# Designing a minibinder against archaeal dihydroneopterin aldolase

Target, dihydroneopterin aldolase from Archaea: MEFSKGELNNREKVAFELGIKLGAIFHQFIGTPVSEKTKDSLENSIEESIKNQPYVEDVEIKIDLEEEEEYTSLSPQEIDSRVIIEVEDKRGIGRLKYTDNYPLMWIDRIKEKNNS

Starting minibinder: NNFEIIEYIFGYALLLQVIAEDNGGDPKLEKLFKKIQKMLEKFLKNSDDGEDFEEQFDKLFSKFIKEIAKIKSQ

Predicted structure:
């Protein structure tokens, strides 16, 4: 099922776009080869990739590897994502962070864009 | 736009969270939202379940939208 963006208010559009971008981070980058040596590069690559998508104001990625192995596949437990989306008069912050062995995704806040 | 199915699922999950919050935090909506979150966690841990996942997600999403419609039609 799919909602038309014209039927959503700006708060709802921000929420949807936050989910889209967090889903993209998860879908495109989980399973990528990574090590302590390369994790900073991977963080930057994910940030740049997602920042190029529509509505994205900022992306912060932190990879915290559980094992000190030479190379491993990036797993959901190891990534912390923060995305900021702006649609017209609304700005929202979304998180994807794995806690207690479960992916947890949420919206921190959605507020009026930069009017103070 | 044509996002991957998993991106749409994440998008709809956060959209549903906002809709539930804006409609007074109904306990039924919160329960359904948490079920969707747990389903996403299960899918992420076990990538083999793609076909059953889509069907189950569509069922929960439709149920959630139905509950929203009831609340708005008071």
């Amino acid at each position: 099922m799919e909602f038309s963006k014209g039927e959503l208010n700006n708060r709802e559009k921000v929420a949807f776009e936050l989910g889209i971008k967090l889903g993209a981070i998860f879908h495109q980058f989980i399973g990528t080869p990574v090590s302590e040596k390369t994790k900073d590069s991977l963080e930057n690559s994910i940030e740049e990739s997602i920042k190029n998508q529509p509505y994205v104001e900022d992306v912060e990625i932190k990879i915290d590897l559980e094992e000190e192995e030479e190379y491993t596949s990036l797993s959901p437990q190891e990534i912390d994502s923060r995305v900021i989306i702006e649609v017209e008069d609304k700005r929202g912050i979304g998180r994807l962070k794995y806690t207690d062995n479960y992916p947890l995704m949420w919206i921190d806040r959605i507020k009026e864009k930069n009017n103070s | 736009n044509n996002f991957e199915i998993i991106e749409y699922i994440f998008g709809y999950a956060l959209l549903l969270q906002v809709i539930a919050e804006d409609n007074g935090g109904d306990p039924k909506l919160e329960k359904l939202f948490k079920k969707i979150q747990k389903m996403l966690e299960k899918f992420l841990k076990n990538s083999d379940d793609g076909e059953d996942f889509e069907e189950q997600f569509d069922k929960l999403f439709s149920k959630f939208i139905k509950e929203i419609a009831k609340i708005k039609s008071q």

All structures and binding effects described here come from computation, not experiment.

## The binder's N-terminal end and the edges of the interface

The first mutant put histidine in place of Glu4, in the binder's opening loop, and arginine in place of Phe61, in its third helix. Computed binding went up. Glu4 had lacked a steady partner, whereas the histidine packed against target His27. Arg61 kept the phenylalanine's contact with target Met1 but gave up target Phe3, and binder Glu7 gained a contact with target Ile20. Either mutation could have been responsible, and both were carried forward.

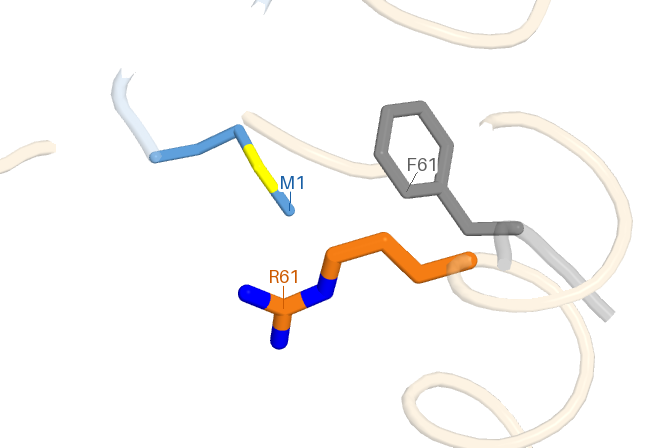
Arginine in place of Phe61 near target Met1, with the old binder laid onto the new pose; in the close-ups, old side chains are gray, new ones orange and target residues blue. Dashes in these pictures mark polar contacts in a single prediction; the text follows the consensus of the predictions, so the two can differ.

Next came leucine in place of binder Phe3, in the same loop, with lysine in place of Glu7, in the first helix. The modelled interaction was about as strong as in the best design so far. Leu3 traded target Ile20 for His27 and Gln28, while binder His4 lost its contact with target His27. Lys7 still lay against target Ile20 and Ala24, but without the glutamate's hydrogen bond to Gln28. Neither mutation was kept.

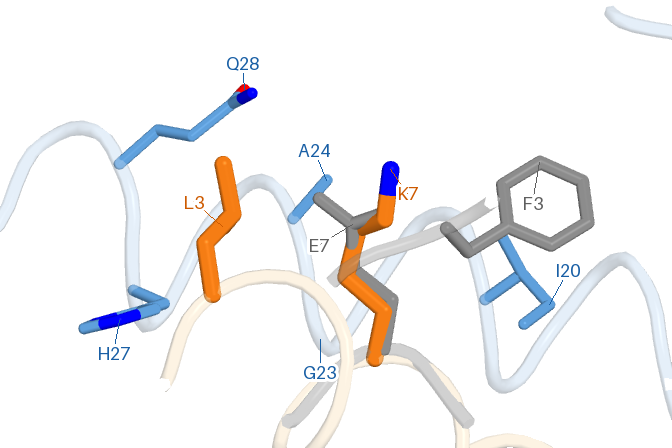
Lysine in place of Glu7 and leucine in place of Phe3, with target Ile20, Gly23, Ala24, His27 and Gln28.

Valine in place of Leu44, in the binder's second helix, left computed binding essentially unchanged. The shorter side chain reached the same target residues, Phe26 and Pro76, suggesting that a smaller hydrophobic group could do the same job. Leucine stayed.

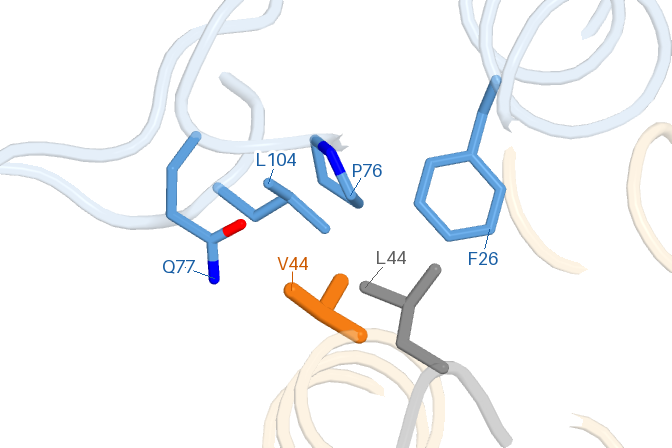
Valine in place of Leu44, with target Phe26, Pro76, Gln77 and Leu104.

## The first helix and the target surface around Gly19 and Gly23

Two mutations in the binder's first helix followed: leucine in place of Glu7 and serine in place of Phe10. Their predicted effect was positive. Leu7 covered target Ile20, Gly23 and Ala24 as the glutamate had, but could not hydrogen-bond to Gln28. Phe10 had spread across target Gly19, Leu22, Gly23, Phe26, Leu96 and Met105; serine touched only Gly19 and Met105. The lost contacts do not explain a gain, though the ring may have been too bulky for the helix to settle comfortably. This mutant became the best design so far.

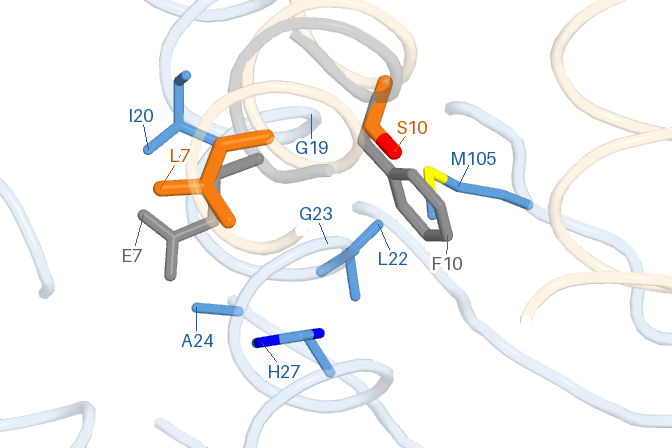
Serine in place of Phe10 and leucine in place of Glu7, with target residues including Gly19, Leu22, Gly23, Ala24 and Met105.

With tryptophan in place of binder Gly11 and phenylalanine in place of Leu44, the modelled interaction got much weaker. Gly11, in the first helix, had only grazed target Ala15, Phe16, Gly19 and Ile20, while Leu44 had rested on target Phe26 and Pro103. The mutant could not be placed reliably on the target, so its contacts are unknown. One or both rings probably demanded more room than was available, and the pair was discarded.

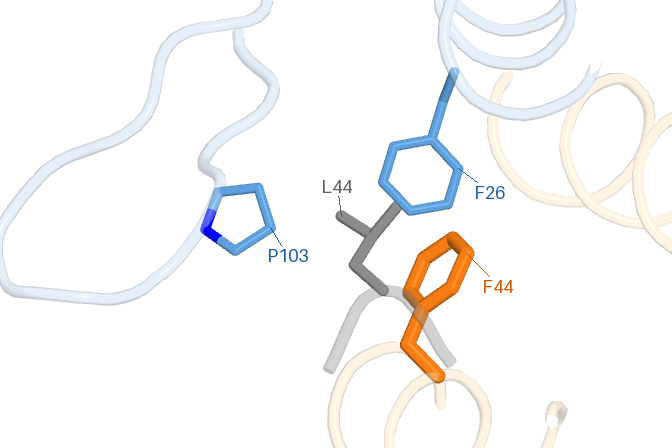
Phenylalanine in place of Leu44 near target Phe26 and Pro103, with the mutant laid onto the earlier design's pose.

Glutamate in place of binder Leu7, a return to the starting residue, was superior by the score and was adopted. It packed on the same target residues, Ile20, Gly23 and Ala24, and the hydrogen bond to Gln28 did not return, so the contacts offer no clear reason. A charged tip may suit a partly exposed site better than leucine does. The design now differed from the first mutant only by Ser10, which tied the gain over that mutant to the serine.

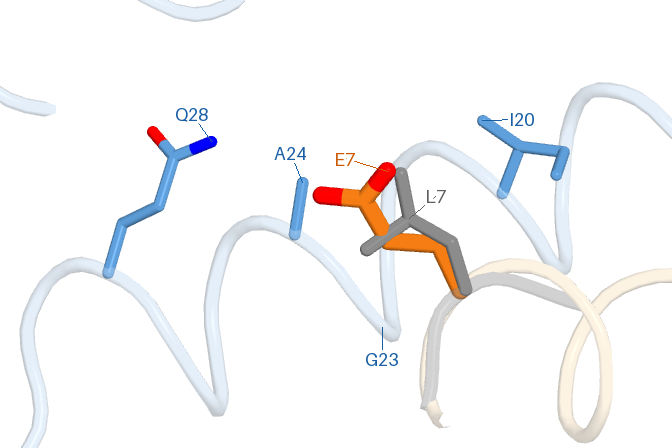
Glutamate in place of Leu7, with target Ile20, Gly23, Ala24 and Gln28.

The next mutant combined leucine in place of binder Glu7 with threonine in place of Val18, farther along the first helix. Computed binding went down. Leu7 missed target Ile20, and although Thr18 kept valine's contacts with target Arg11 and Ala15, binder Glu21 lost its salt bridge to that arginine. Since leucine at position 7 had already been inferior on its own, the threonine could not be blamed with confidence. Both were dropped.

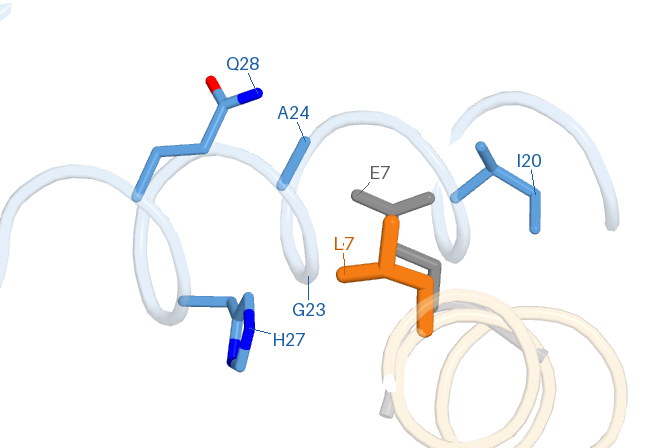
Leucine in place of Glu7, with target Ile20, Gly23, Ala24, His27 and Gln28.

Leucine in place of binder Gly11, together with isoleucine in place of Glu41 in the second helix, had no clear predicted effect. Leu11 packed on target Phe16, Gly19 and Ile20, and Ile41 reached target Leu104, where glutamate had no steady partner. However, binder Tyr12 and Leu15 both lost contact with target Phe16, so gains and losses may have cancelled. Position 11 could apparently hold more than glycine, but the pair was not retained.

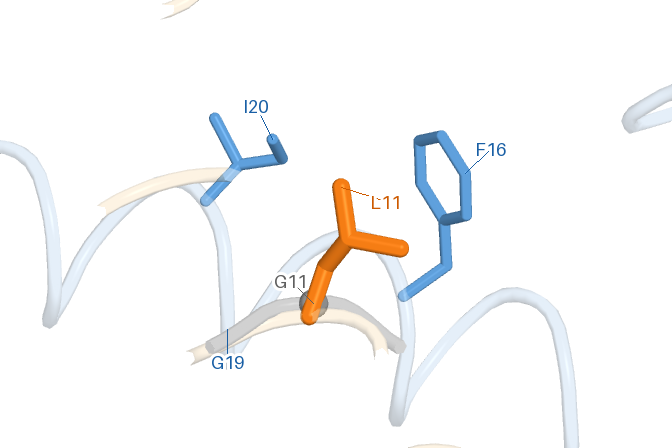
Leucine in place of Gly11, with target Phe16, Gly19 and Ile20.

## Where the first two helices meet target Met105

Methionine in place of Tyr8, in the binder's first helix, was paired with arginine in place of Gln37, in the second. The modelled interaction got stronger. Met8, like the tyrosine, only brushed target Ile20. Gln37 had made no lasting contact, but the longer arginine hydrogen-bonded to the backbone of target Met105. That bond is a plausible source of the gain, although neither mutation was tested alone. Both entered the best design so far.

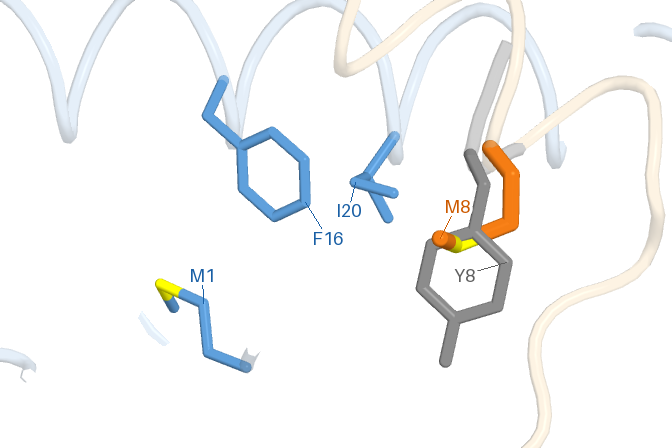
Methionine in place of Tyr8, with target Met1, Phe16 and Ile20.

Phenylalanine in place of binder Ser10, on its own, sent computed binding sharply down. The ring regained target Leu22, Gly23, Phe26 and Leu96, and binder Glu7 again hydrogen-bonded to target Gln28. Meanwhile, binder Arg37 lost its bond to target Met105, and binder Ser47 left target Phe26. A reasonable inference is that the ring acted as a wedge, making contacts of its own while disturbing the wider fit. Serine stayed.

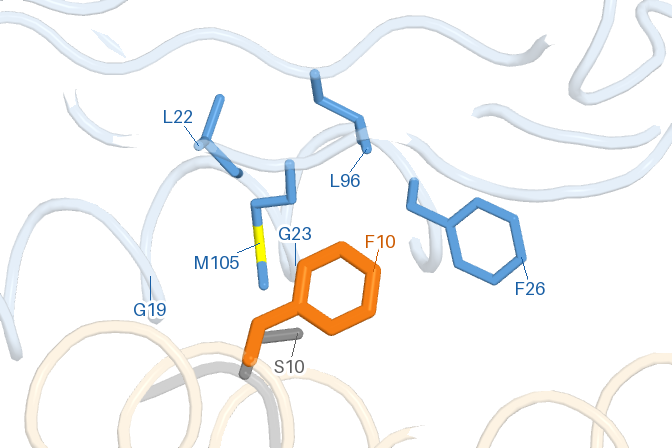
Phenylalanine in place of Ser10, with target Gly19, Leu22, Gly23, Phe26, Leu96 and Met105.

Phenylalanine in place of binder Ser10 was then joined by isoleucine in place of Ala13, a helical turn away. This mutant was inferior by the score to the best design so far. Unlike alanine, Ile13 packed on target Met105, but binder Leu40 and Arg37 lost their hold on that residue, and the ring sat much as it had in the previous mutant. The drop was smaller than with Phe10 alone, so isoleucine may have partly compensated. Neither was kept.

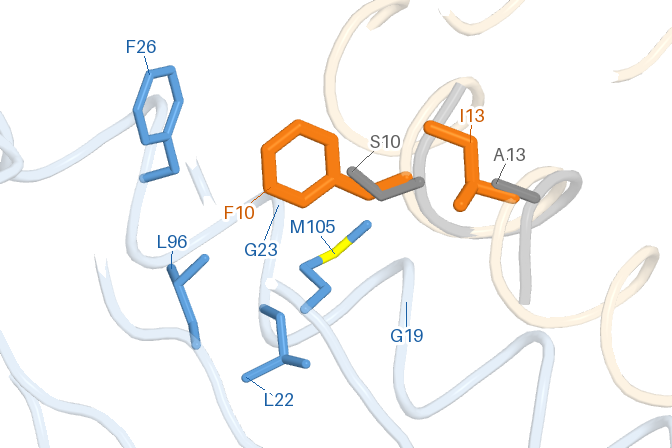
Phenylalanine in place of Ser10 and isoleucine in place of Ala13, with target Gly19, Leu22, Gly23, Phe26, Leu96 and Met105.

For phenylalanine in place of binder Ser10 with alanine in place of Tyr12, also in the first helix, the predicted effect was strongly negative. Tyr12 had packed against target Phe16, which alanine could scarcely reach. The ring again lay across target Gly19 and Gly23, and the Arg37 hydrogen bond was again missing. Phe10 alone had caused a similarly large drop, so this rejected pair revealed little about the tyrosine's worth.

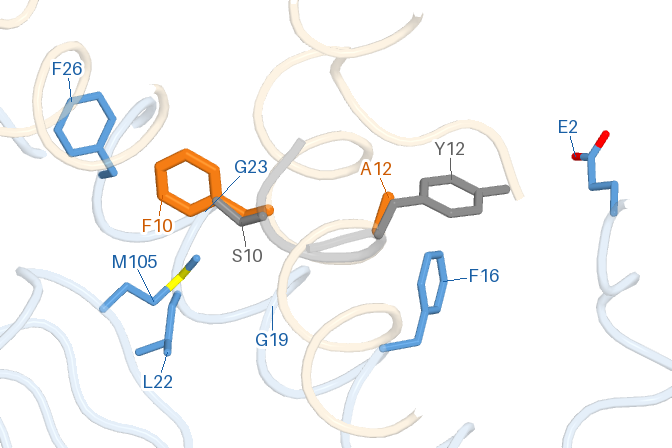
Phenylalanine in place of Ser10 and alanine in place of Tyr12, with target residues including Phe16, Gly19, Gly23 and Met105.

## The target's N-terminal region and the flanking contacts

Glutamate in place of Ile65, in the binder's third helix, made little difference to computed binding. Isoleucine had packed on target Glu2 and Phe3, while glutamate only skimmed Phe3. Binder Ser47 also lost target Phe26. These peripheral contacts seemed to contribute little, and isoleucine remained.

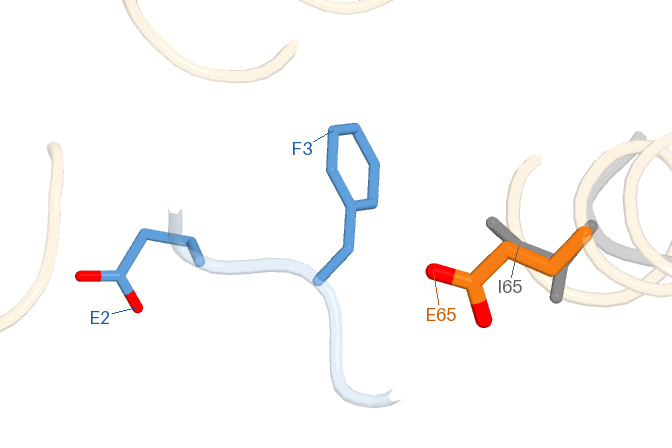
Glutamate in place of Ile65, with target Glu2 and Phe3.

The score was also about level with lysine in place of binder Glu41. The lysine's long side chain lay against target Tyr102, giving this second-helix position a partner it had lacked. Tolerance of either charge suggested a largely solvent-exposed site. The mutation was not adopted.

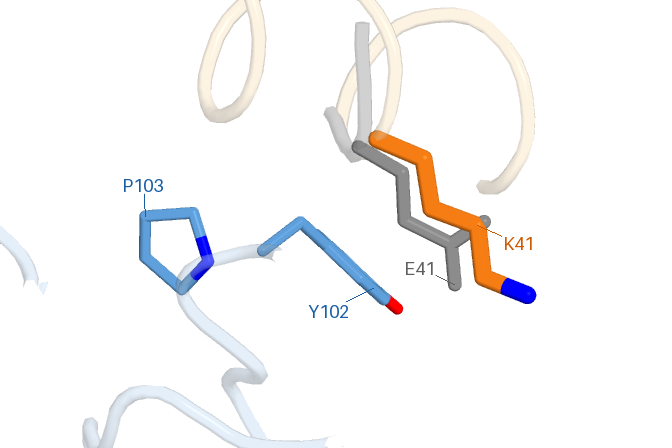
Lysine in place of Glu41, with target Tyr102 and Pro103.

When the binder received glutamine in place of Leu15, in the first helix, and leucine in place of Lys45, in the second, the modelled interaction got weaker. Leu15 had nestled among target Phe3, Leu8, Glu12 and Phe16. Glutamine lost Phe3 but added a hydrogen bond to the backbone of Glu12, and binder Glu21 lost its salt bridge to target Arg11. Leu45 packed on target Tyr102, whereas lysine had just grazed Pro103. Placing a polar amide in a mostly hydrophobic pocket was the likelier cost, though it was not isolated. Both mutations were set aside.

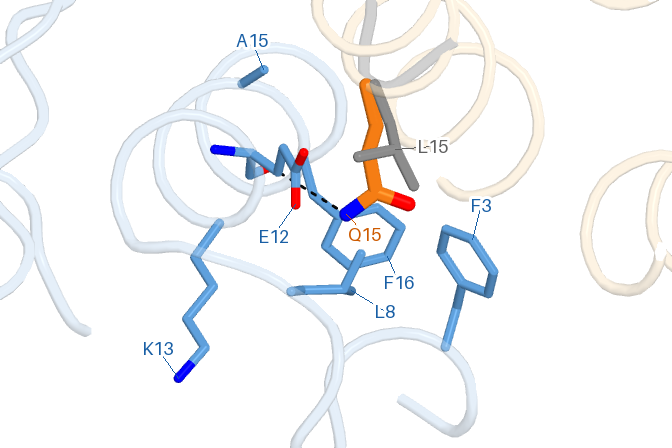
Glutamine in place of Leu15, with target Phe3, Leu8, Glu12, Lys13, Ala15 and Phe16.

Tyrosine in place of binder Phe3, combined with glutamate in place of Ile65, was neither superior nor inferior by the score. Tyr3 kept target Ile20 and added Phe16, while Glu65 touched target Phe3 but no longer Glu2. As Glu65 had been neutral alone, the tyrosine appeared neutral too. The best design so far stood.

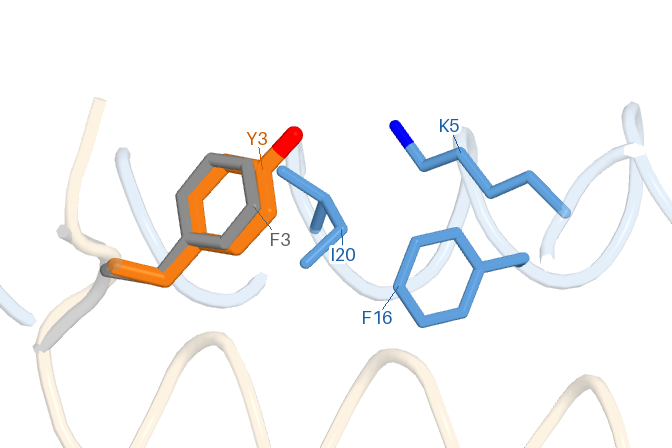
Tyrosine in place of Phe3, with target Lys5, Phe16 and Ile20.

## The opening loop, position 10 and the third helix

With tyrosine in place of binder Phe3 and phenylalanine in place of Ser10, computed binding fell a long way. Tyr3 added packing on target Phe16 and a hydrogen bond to target Glu17, and Phe10 again extended to target Leu22, Gly23 and Phe26. This time the Arg37 hydrogen bond survived, so its loss could not be the whole explanation for the ring's cost. Crowding remained plausible but unproven, and the pair was rejected.

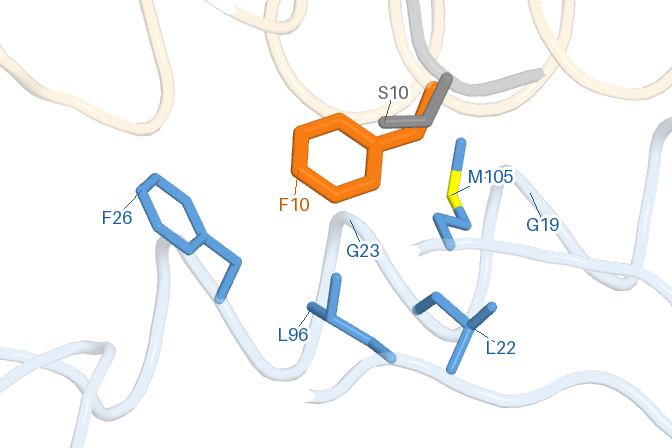
Phenylalanine in place of Ser10, with target Gly19, Leu22, Gly23, Phe26, Leu96 and Met105.

Methionine in place of binder Ile65 left the modelled interaction much as it was. It retained contact with target Phe3 and lost Glu2, consistent with a forgiving third-helix position. Isoleucine was kept.

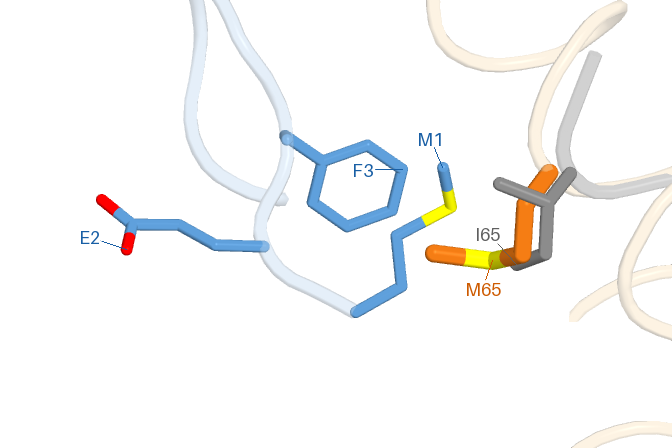
Methionine in place of Ile65, with target Met1, Glu2 and Phe3.

## What the target wants from a binder

The best design overall was the mutant that introduced Met8 and Arg37, which also carried His4, Ser10 and Arg61. Its computed binding was far above that of the starting design, and its interface was predicted with confidence.

Final minibinder: NNFHIIEMISGYALLLQVIAEDNGGDPKLEKLFKKIRKMLEKFLKNSDDGEDFEEQFDKLRSKFIKEIAKIKSQ

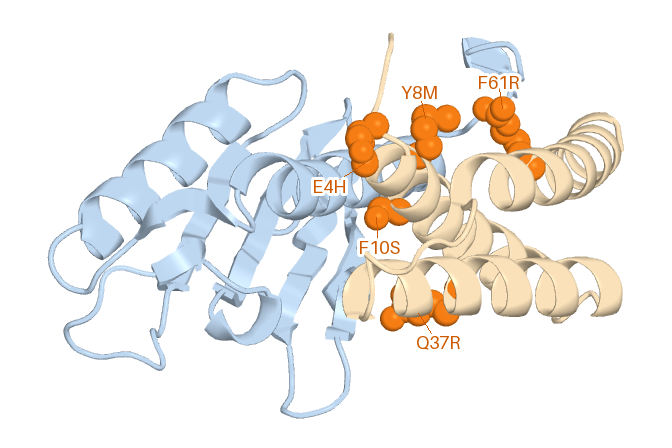
The whole final complex, with the target pale blue, the binder pale orange and side chains that differ from the start shown as orange spheres.

Above all, the predictions favored a small residue at binder position 10, facing target Gly19 and Met105. Serine was superior to phenylalanine by the score despite touching less of the target. Glutamate was preferred to leucine at position 7.

Hydrophobic side chains carried much of the modelled interface. Binder Leu14 lay on target Leu18, Gly19, Met105 and Ile107, binder Leu15 among target Phe3, Leu8 and Phe16, and binder Leu44 on target Phe26, Leu96, Pro103 and Met105. Leu14 was never varied, and valine was tolerated at position 44 in an earlier design.

Polar contacts surrounded this core. Binder Glu21 and Asp22 formed salt bridges with target Arg11, binder Arg61 with target Glu2, and binder Lys72 with target Glu12, while binder Arg37 hydrogen-bonded to the backbone of target Met105. None was tested in isolation, but the favored design offered complementary charges here and a long hydrogen-bond donor at position 37.

The predictions argued against phenylalanine at position 10 and, less conclusively because the mutations came in pairs, against large aromatics at positions 11 and 44 or a polar residue at 15. Positions 3, 41 and 65 accepted several side chains without any predicted gain, even when those side chains added contacts.